Side-chain chemistry of a nanobody against a DUF2155 protein

How does a binder cover greasy side chains without stranding the polar groups beside them? This site on a DUF2155 domain-containing protein from Rhodobacterales posed that problem: its strands displayed aromatic and aliphatic residues among charges and exposed backbone. Every structure and binding effect described here was predicted by computation, and none was measured.

Target sequence: MRRAALAALLVIATGATAQQKAESGPGAMLRGLDKVSGQTLDVEIRNGQTETVFGLDVALGDCRYPAENPTGDAFAYLTIWEQGKAQQLFDGWMVATSPALNALDHARYDVWVIRCMTP

Starting nanobody sequence: QVQLVESGGGLVQAGGSLRLSCAASGFTGSILLMGWYRQAPGKQRELVAAISSDGITIYADFVEGRFTISRGNAKNTVYLQMNSLSVEDTAVYYCATTILSSSGRIRFYWGQGTQVTVSS

Here is the predicted structure of the unmutated complex.
């Protein structure tokens, strides 16, 4: 049991240098934009929770951050849909270091990842 | 059109190894994150592993060091080395990627999947 876990940590792929692993945080800080009003809103969402961001519902599956540089990037698994509609606008991973201002394909609202919450 | 082409799946005996490959094509912009999900019959699709353009790796807890994700020399290719396979690893494995398009939008794409079957 213990040796298997240690072997997992020590197994580094041949031909590659040691890669920095991302760790799971308990949640994420997101920013929403209402393009009509120009207002922004910062929302904290914990893993497994759904929060309302303007006219959107945003569910967070997990937020991962580089273990050795927790503020250097953030990877959030997000599922986003407009309230009152069944069709998803986005279902996948977003990455904080390369956000576009109009990342979400929606005429009025946008959402992106600021950072993971850390322990 | 964005295409993700998986390869390397198949039948393998428990304790064995497989190496999956995925190549992305037909996109403009840049790949931000690329990796693998899996779906077993009757289960929800779940993350296996992913790697960012900067080399940051993400692994599901069940991987427990048995799998290693890496990028190929071409930045549009990702590999998953799967060792110490067990029957519980039997699933369809999907390549997936987050792309920042040239228009500044974030897009998430799925491949068609490749079957991995582990026999006891």
């Amino acid at each position: 049991m213990r040796r298997a876990a240690l072997a997992a940590l020590l197994v580094i792929a041949t031909g590659a240098t040691a890669q920095q692993k991302a760790e799971s945080g308990p949640g994420a800080m997101l920013r929403g934009l209402d393009k009509v009003s120009g207002q922004t809103l910062d929302v904290e969402i914990r893993n497994g929770q759904t929060e309302t961001v303007f006219g959107l519902d945003v569910a967070l599956g997990d937020c991962r951050y580089p273990a050795e540089n927790p503020t250097g990037d953030a990877f959030a698994y997000l599922t986003i849909w407009e309230q009152g509609k069944a069709q998803q606008l986005f279902d996948g991973w977003m990455v904080a270091t390369s956000p576009a201002l109009n990342a979400l394909d929606h005429a009025r609202y946008d959402v992106w990842v600021i950072r993971c919450m850390t322990p | 059109q964005v295409q993700l082409v998986e390869s390397g799946g198949g039948l393998v005996q428990a304790g064995g190894s497989l190496r999956l490959s995925c190549a992305a094509s037909g996109f403009t912009g840049s790949i931000l994150l690329m990796g693998w999900y899996r779906q077993a019959p009757g289960k929800q699709r779940e993350l296996v592993a992913a790697i960012s353009s900067d080399g940051i790796t993400i692994y599901a807890d069940f991987v427990e060091g048995r799998f290693t994700i890496s990028r190929g020399n071409a930045k549009n290719t990702v590999y998953l080395q799967m060792n110490s396979l067990s029957v519980e690893d039997t699933a369809v494995y999907y390549c997936a990627t987050t792309i920042l398009s040239s228009s500044g939008r974030i897009r998430f794409y799925w491949g068609q999947g490749t079957q991995v079957t582990v026999s006891s």

Numbering is sequential along each chain and follows no antibody scheme. All edits were made in the binder, and each trial was compared with the working design, the best variant up to that point.

Trial 1. L32V was strongly disfavored by the calculation. In CDR1, L32 had rested against target V95. Valine is shorter and branches nearer the backbone, so it may have fitted that spot poorly, but the variant gave no reliable model of the complex to check.

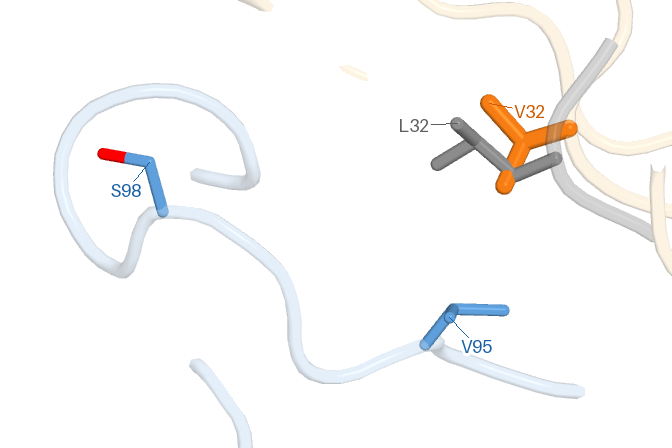
L32V near target V95 and S98, with the old side chain gray, the new one orange and target residues blue. Only one of the repeated predictions is pictured each time, with dashes for its possible hydrogen bonds; only those that persist from model to model count as bonds in the text.

Trial 2. I56N was expected to be a much weaker binder. In CDR2, I56 had nestled among target A22, P66 and F75. The variant could not be placed with confidence, perhaps because these nonpolar side chains offer an amide nothing in exchange for the water it sheds.

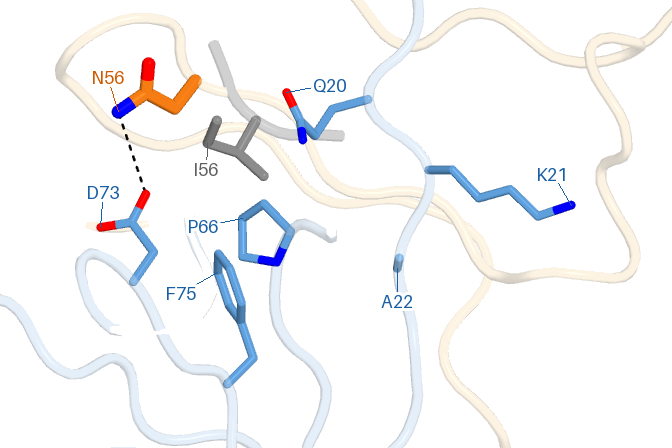
I56N beside target A22, P66, D73 and F75.

Trial 3. I56K was predicted to be very harmful. The binding geometry was again uncertain. Lysine has a hydrocarbon stem, but its flexibility and charged tip probably made it a poor substitute for isoleucine against target A22, P66 and F75.

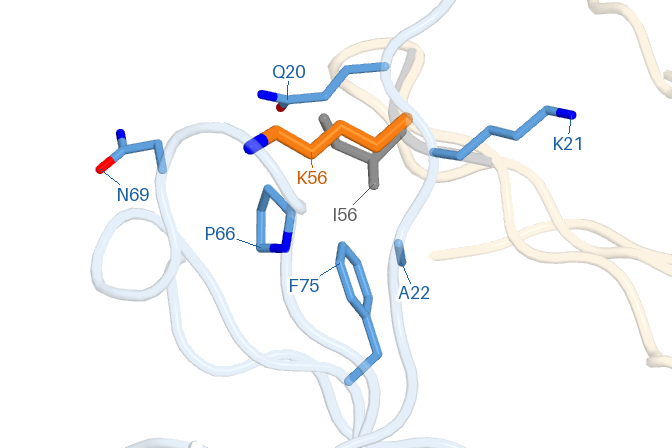
I56K laid onto the earlier design's pose, near target A22, P66 and F75.

Trial 4. G55T+T57V was favored by the calculation and became the working design. Binder G55 had only grazed target Q19 and Q20, whereas T55 lay against T17 and Q19 and formed a backbone hydrogen bond with Q20. Binder V57 kept threonine's contact with target Q19 and its backbone bonds to Q20 and A22, and added packing against K21. Both new residues suit extended backbone and may have steadied this pairing, though their contributions were not separated.

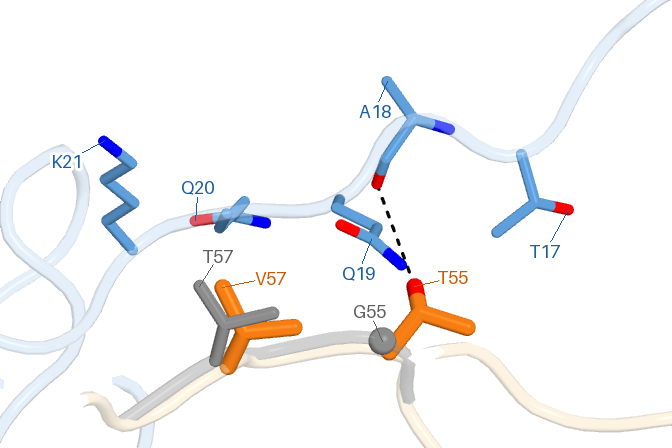
G55T+T57V along target T17 through K21.

Trial 5. I56T gave a poorer predicted binder. Threonine touched target Q20, A22 and F75 but lacked isoleucine's contact with P66. The penalty was milder than for asparagine or lysine, plausibly because threonine retained some of the branched, nonpolar shape.

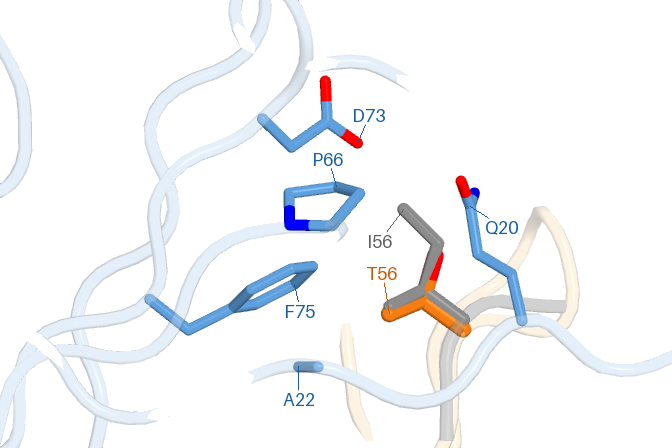
I56T among target Q20, A22, P66 and F75.

Trial 6. L32W was expected to hurt badly. Tryptophan met target V95 and S98, just as leucine did in the working design, so the contacts did not explain the loss. With valine also disfavored, a narrow tolerance for size and shape seemed likely.

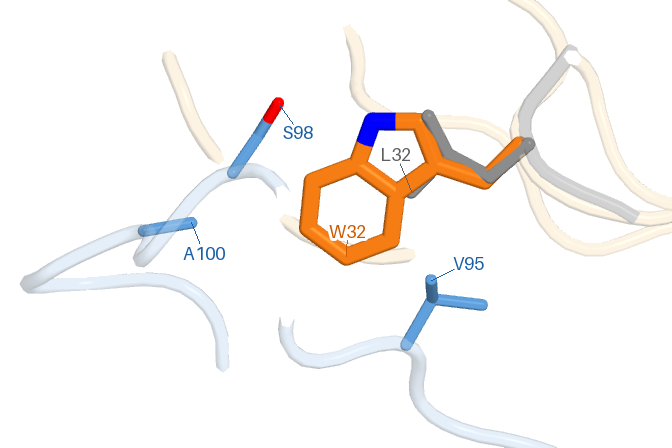
L32W beside target V95, S98 and A100.

Trial 7. R105N was predicted to be harmless, but offered no gain and was not kept. This CDR3 residue still touched target D105 after losing its salt bridge to it. The charge pair may have been worth little, as is common where water competes for both partners.

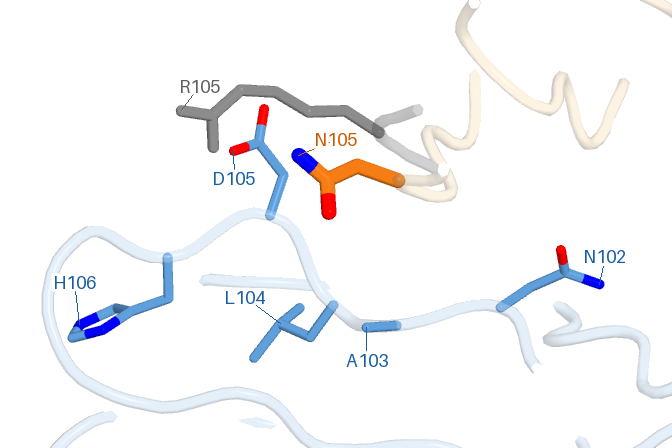
Binder R105N near target N102, A103 and D105.

Trial 8. D54H left the prediction essentially unchanged, and D54 stayed. Histidine replaced a close approach of like charges with a hydrogen bond to target D73. Although that looked like a repair, the result suggested that the repulsion was mild or that small packing changes elsewhere offset the gain.

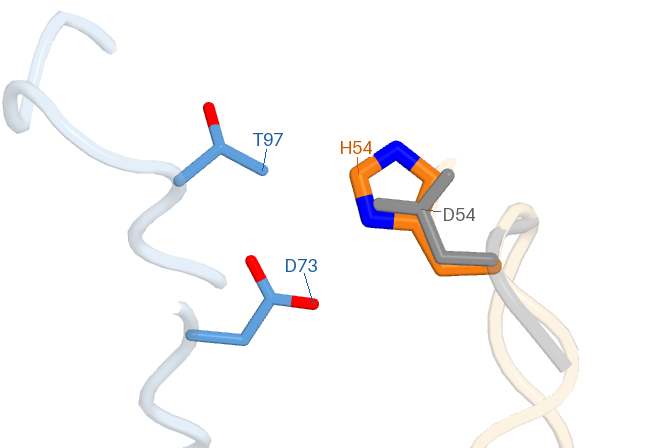
D54H with target D73 and T97.

Trial 9. T55G+G104Y was disfavored by the calculation. Returning to glycine gave up packing against target T17 and Q19 and the backbone bond to Q20, while the new tyrosine only brushed target L101 and A103. The lost CDR2 contacts offered a plausible cause, but the tyrosine could have carried its own cost.

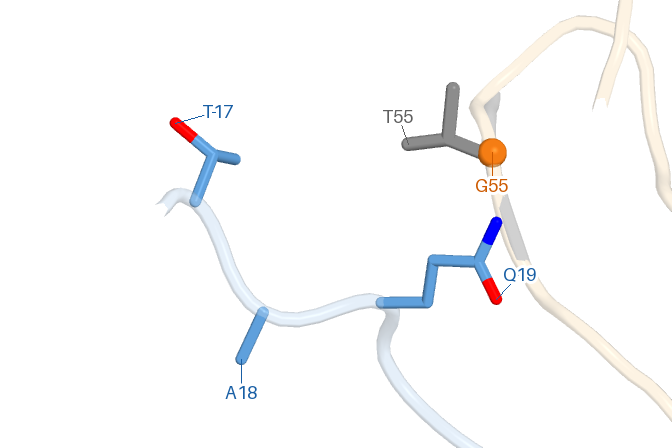
T55G beside target T17, A18 and Q19.

Trial 10. F108E made a far poorer predicted binder. The CDR3 phenylalanine had covered target F90, G92 and W93, and no dependable pose emerged without it. A flat ring can lie close over a glycine flanked by aromatics, where a carboxylate would presumably be costly to bury.

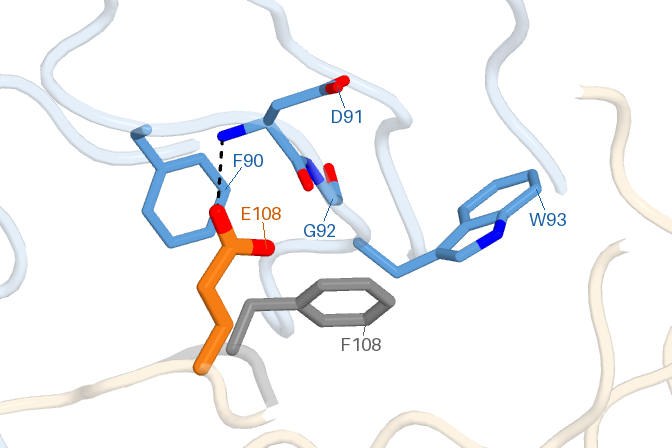
F108E against target F90, D91, G92 and W93.

Trial 11. I58F was expected to be a much stronger binder and was carried forward. Isoleucine had reached target R64 and F75; phenylalanine kept both and extended to A22 and W93. The larger ring probably filled spare room, linking the strand bound by CDR2 to the target's aromatic patch.

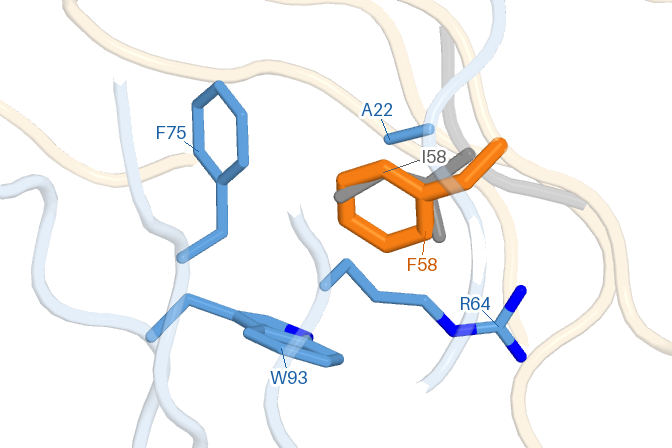
I58F among target A22, R64, F75 and W93.

Trial 12. L33I+Y59R was predicted to be very harmful. Binder I33 retained contact with target F75 and W93 and added V95. Binder R59 lost tyrosine's backbone hydrogen bond to target R64 and brought positive charge near target K21. The pose shifted, and binder Y37 traded its hydrogen bond to target W93 for one to Y77. Repulsion, altered branching or both could have been responsible.

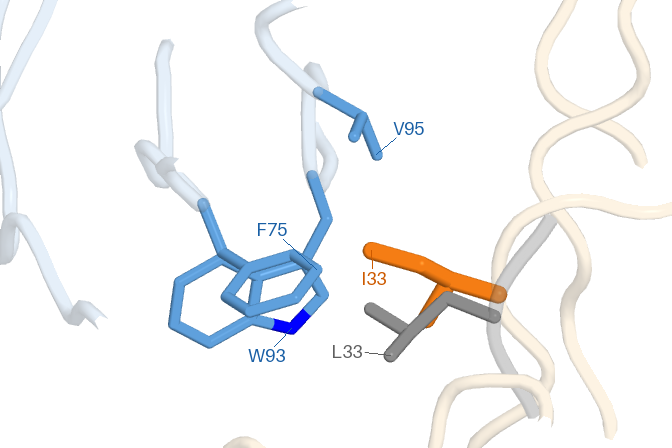
L33I facing target F75, W93 and V95.

Trial 13. T55Y was neither favored nor disfavored, so T55 remained. Tyrosine preserved the contact with target Q19 and the backbone bond with Q20. That such different side chains fared alike suggested that the backbone pairing mattered more than side-chain size here.

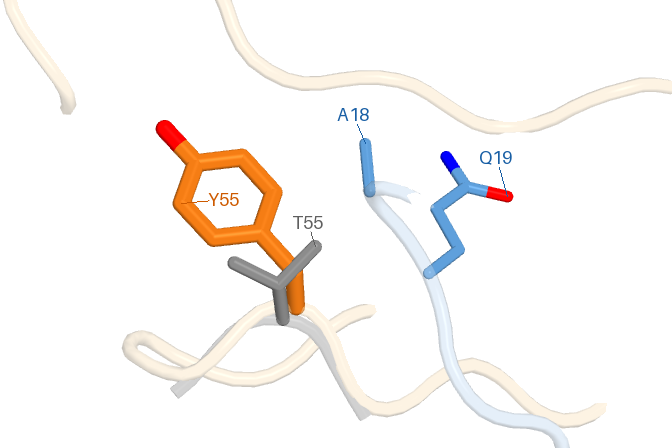
T55Y alongside target A18 and Q19.

Trial 14. Y59D was strongly disfavored by the calculation. Aspartate scarcely reached target K21, the backbone bond to target R64 disappeared, and binder L33 lost contact with target F75. An opposite charge near the lysine was thus no substitute for tyrosine, which may have helped hold the surrounding interface in position.

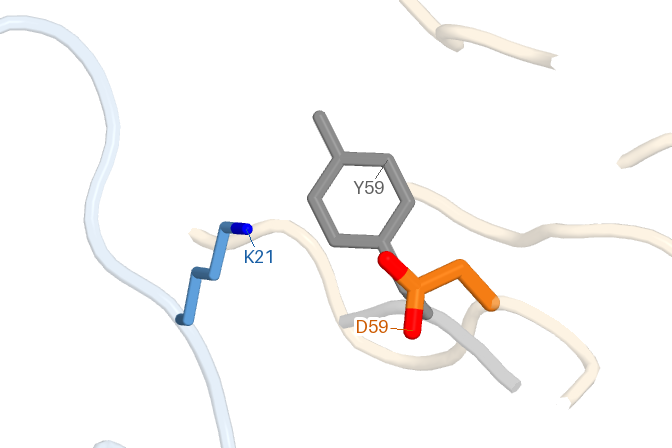
Y59D near target K21.

Trial 15. I56W+F58L was expected to bind far more weakly. Binder I56 had touched target Q20, P66 and F75, and binder F58 had spanned A22, R64, F75 and W93. Tryptophan may have crowded the first site while leucine underfilled the second, but the variant yielded no trustworthy structure and neither edit was tested alone.

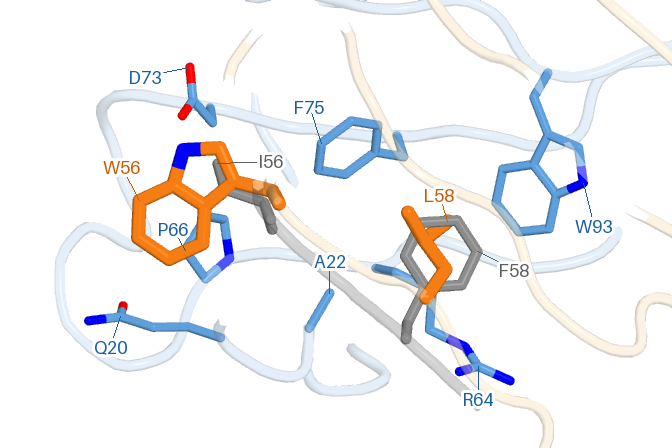
I56W+F58L with target A22, R64, P66, F75 and W93.

Trial 16. I106Q was predicted to be helpful and entered the working design. In CDR3, isoleucine had leaned on target F90, A100 and A103. Glutamine gave up that packing, kept the backbone bond with A103 and added a hydrogen bond to the backbone of target V95. Satisfying a backbone polar group apparently outweighed the lost nonpolar contact.

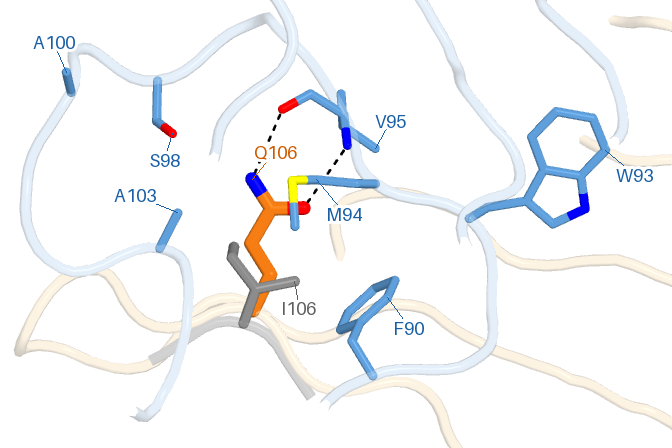
I106Q near target F90, V95, A100 and A103.

Trial 17. V57E+Y59R was expected to hurt greatly. Glutamate kept valine's contacts and added a hydrogen bond to target Q19. Arginine retained the backbone bond to target R64 but again sat near the like charge of K21. The pose moved, and binder Q106 lost its backbone bond with target A103. Y59R, shared with trial 12, was the natural suspect, although it was never isolated.

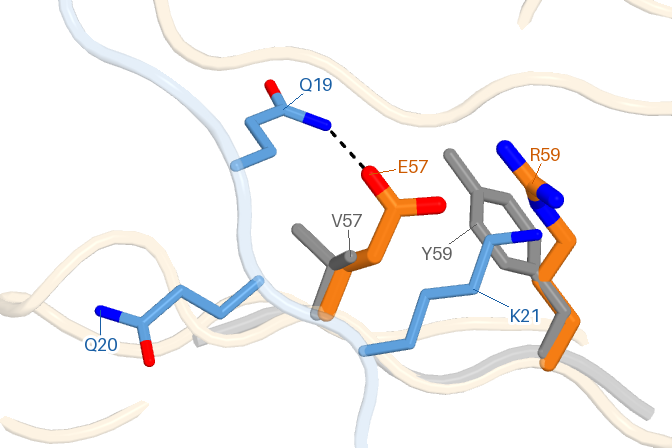
V57E+Y59R along target Q19, Q20 and K21.

The best design overall came from trial 16. It carried G55T+T57V+I58F+I106Q and was a far better predicted binder than the start, with a confidently modelled interface.

Final nanobody sequence: QVQLVESGGGLVQAGGSLRLSCAASGFTGSILLMGWYRQAPGKQRELVAAISSDTIVFYADFVEGRFTISRGNAKNTVYLQMNSLSVEDTAVYYCATTILSSSGRQRFYWGQGTQVTVSS

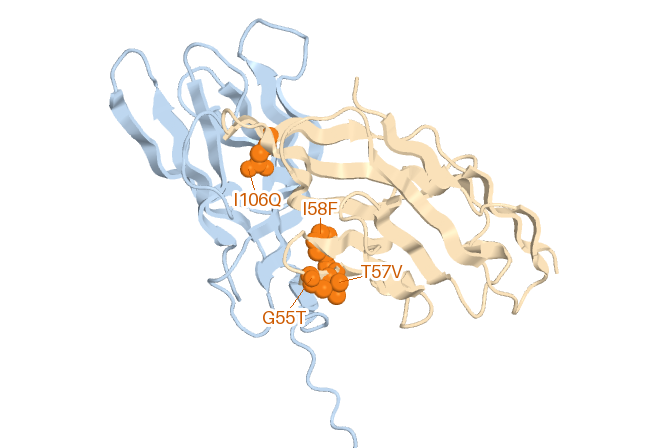
The final complex, with the target pale blue, the binder pale orange and side chains that differ from the start as orange spheres.

The predictions favored a binder that covered the target's nonpolar strand surface with closely fitted side chains: leucine at 32 against target V95, isoleucine at 56 against P66 and F75, phenylalanine at 58 reaching from A22 to W93, and phenylalanine at 108 over G92 and W93. Tyrosine was preferred at binder position 59.

Around that core, they favored hydrogen bonds to the target's backbone. Binder T55 and V57, adopted together, paired with target Q20 and A22, and tyrosine served about equally at 55. Glutamine at binder 106 reached the backbone of target V95. Removing the charge at binder 54 or 105 made little predicted difference.

The changes to avoid, by these calculations, were valine or tryptophan at binder 32, polar or charged residues at 56, and acids at 59 or 108. Arginine at 59 also warranted caution, since both variants containing it were strongly disfavored.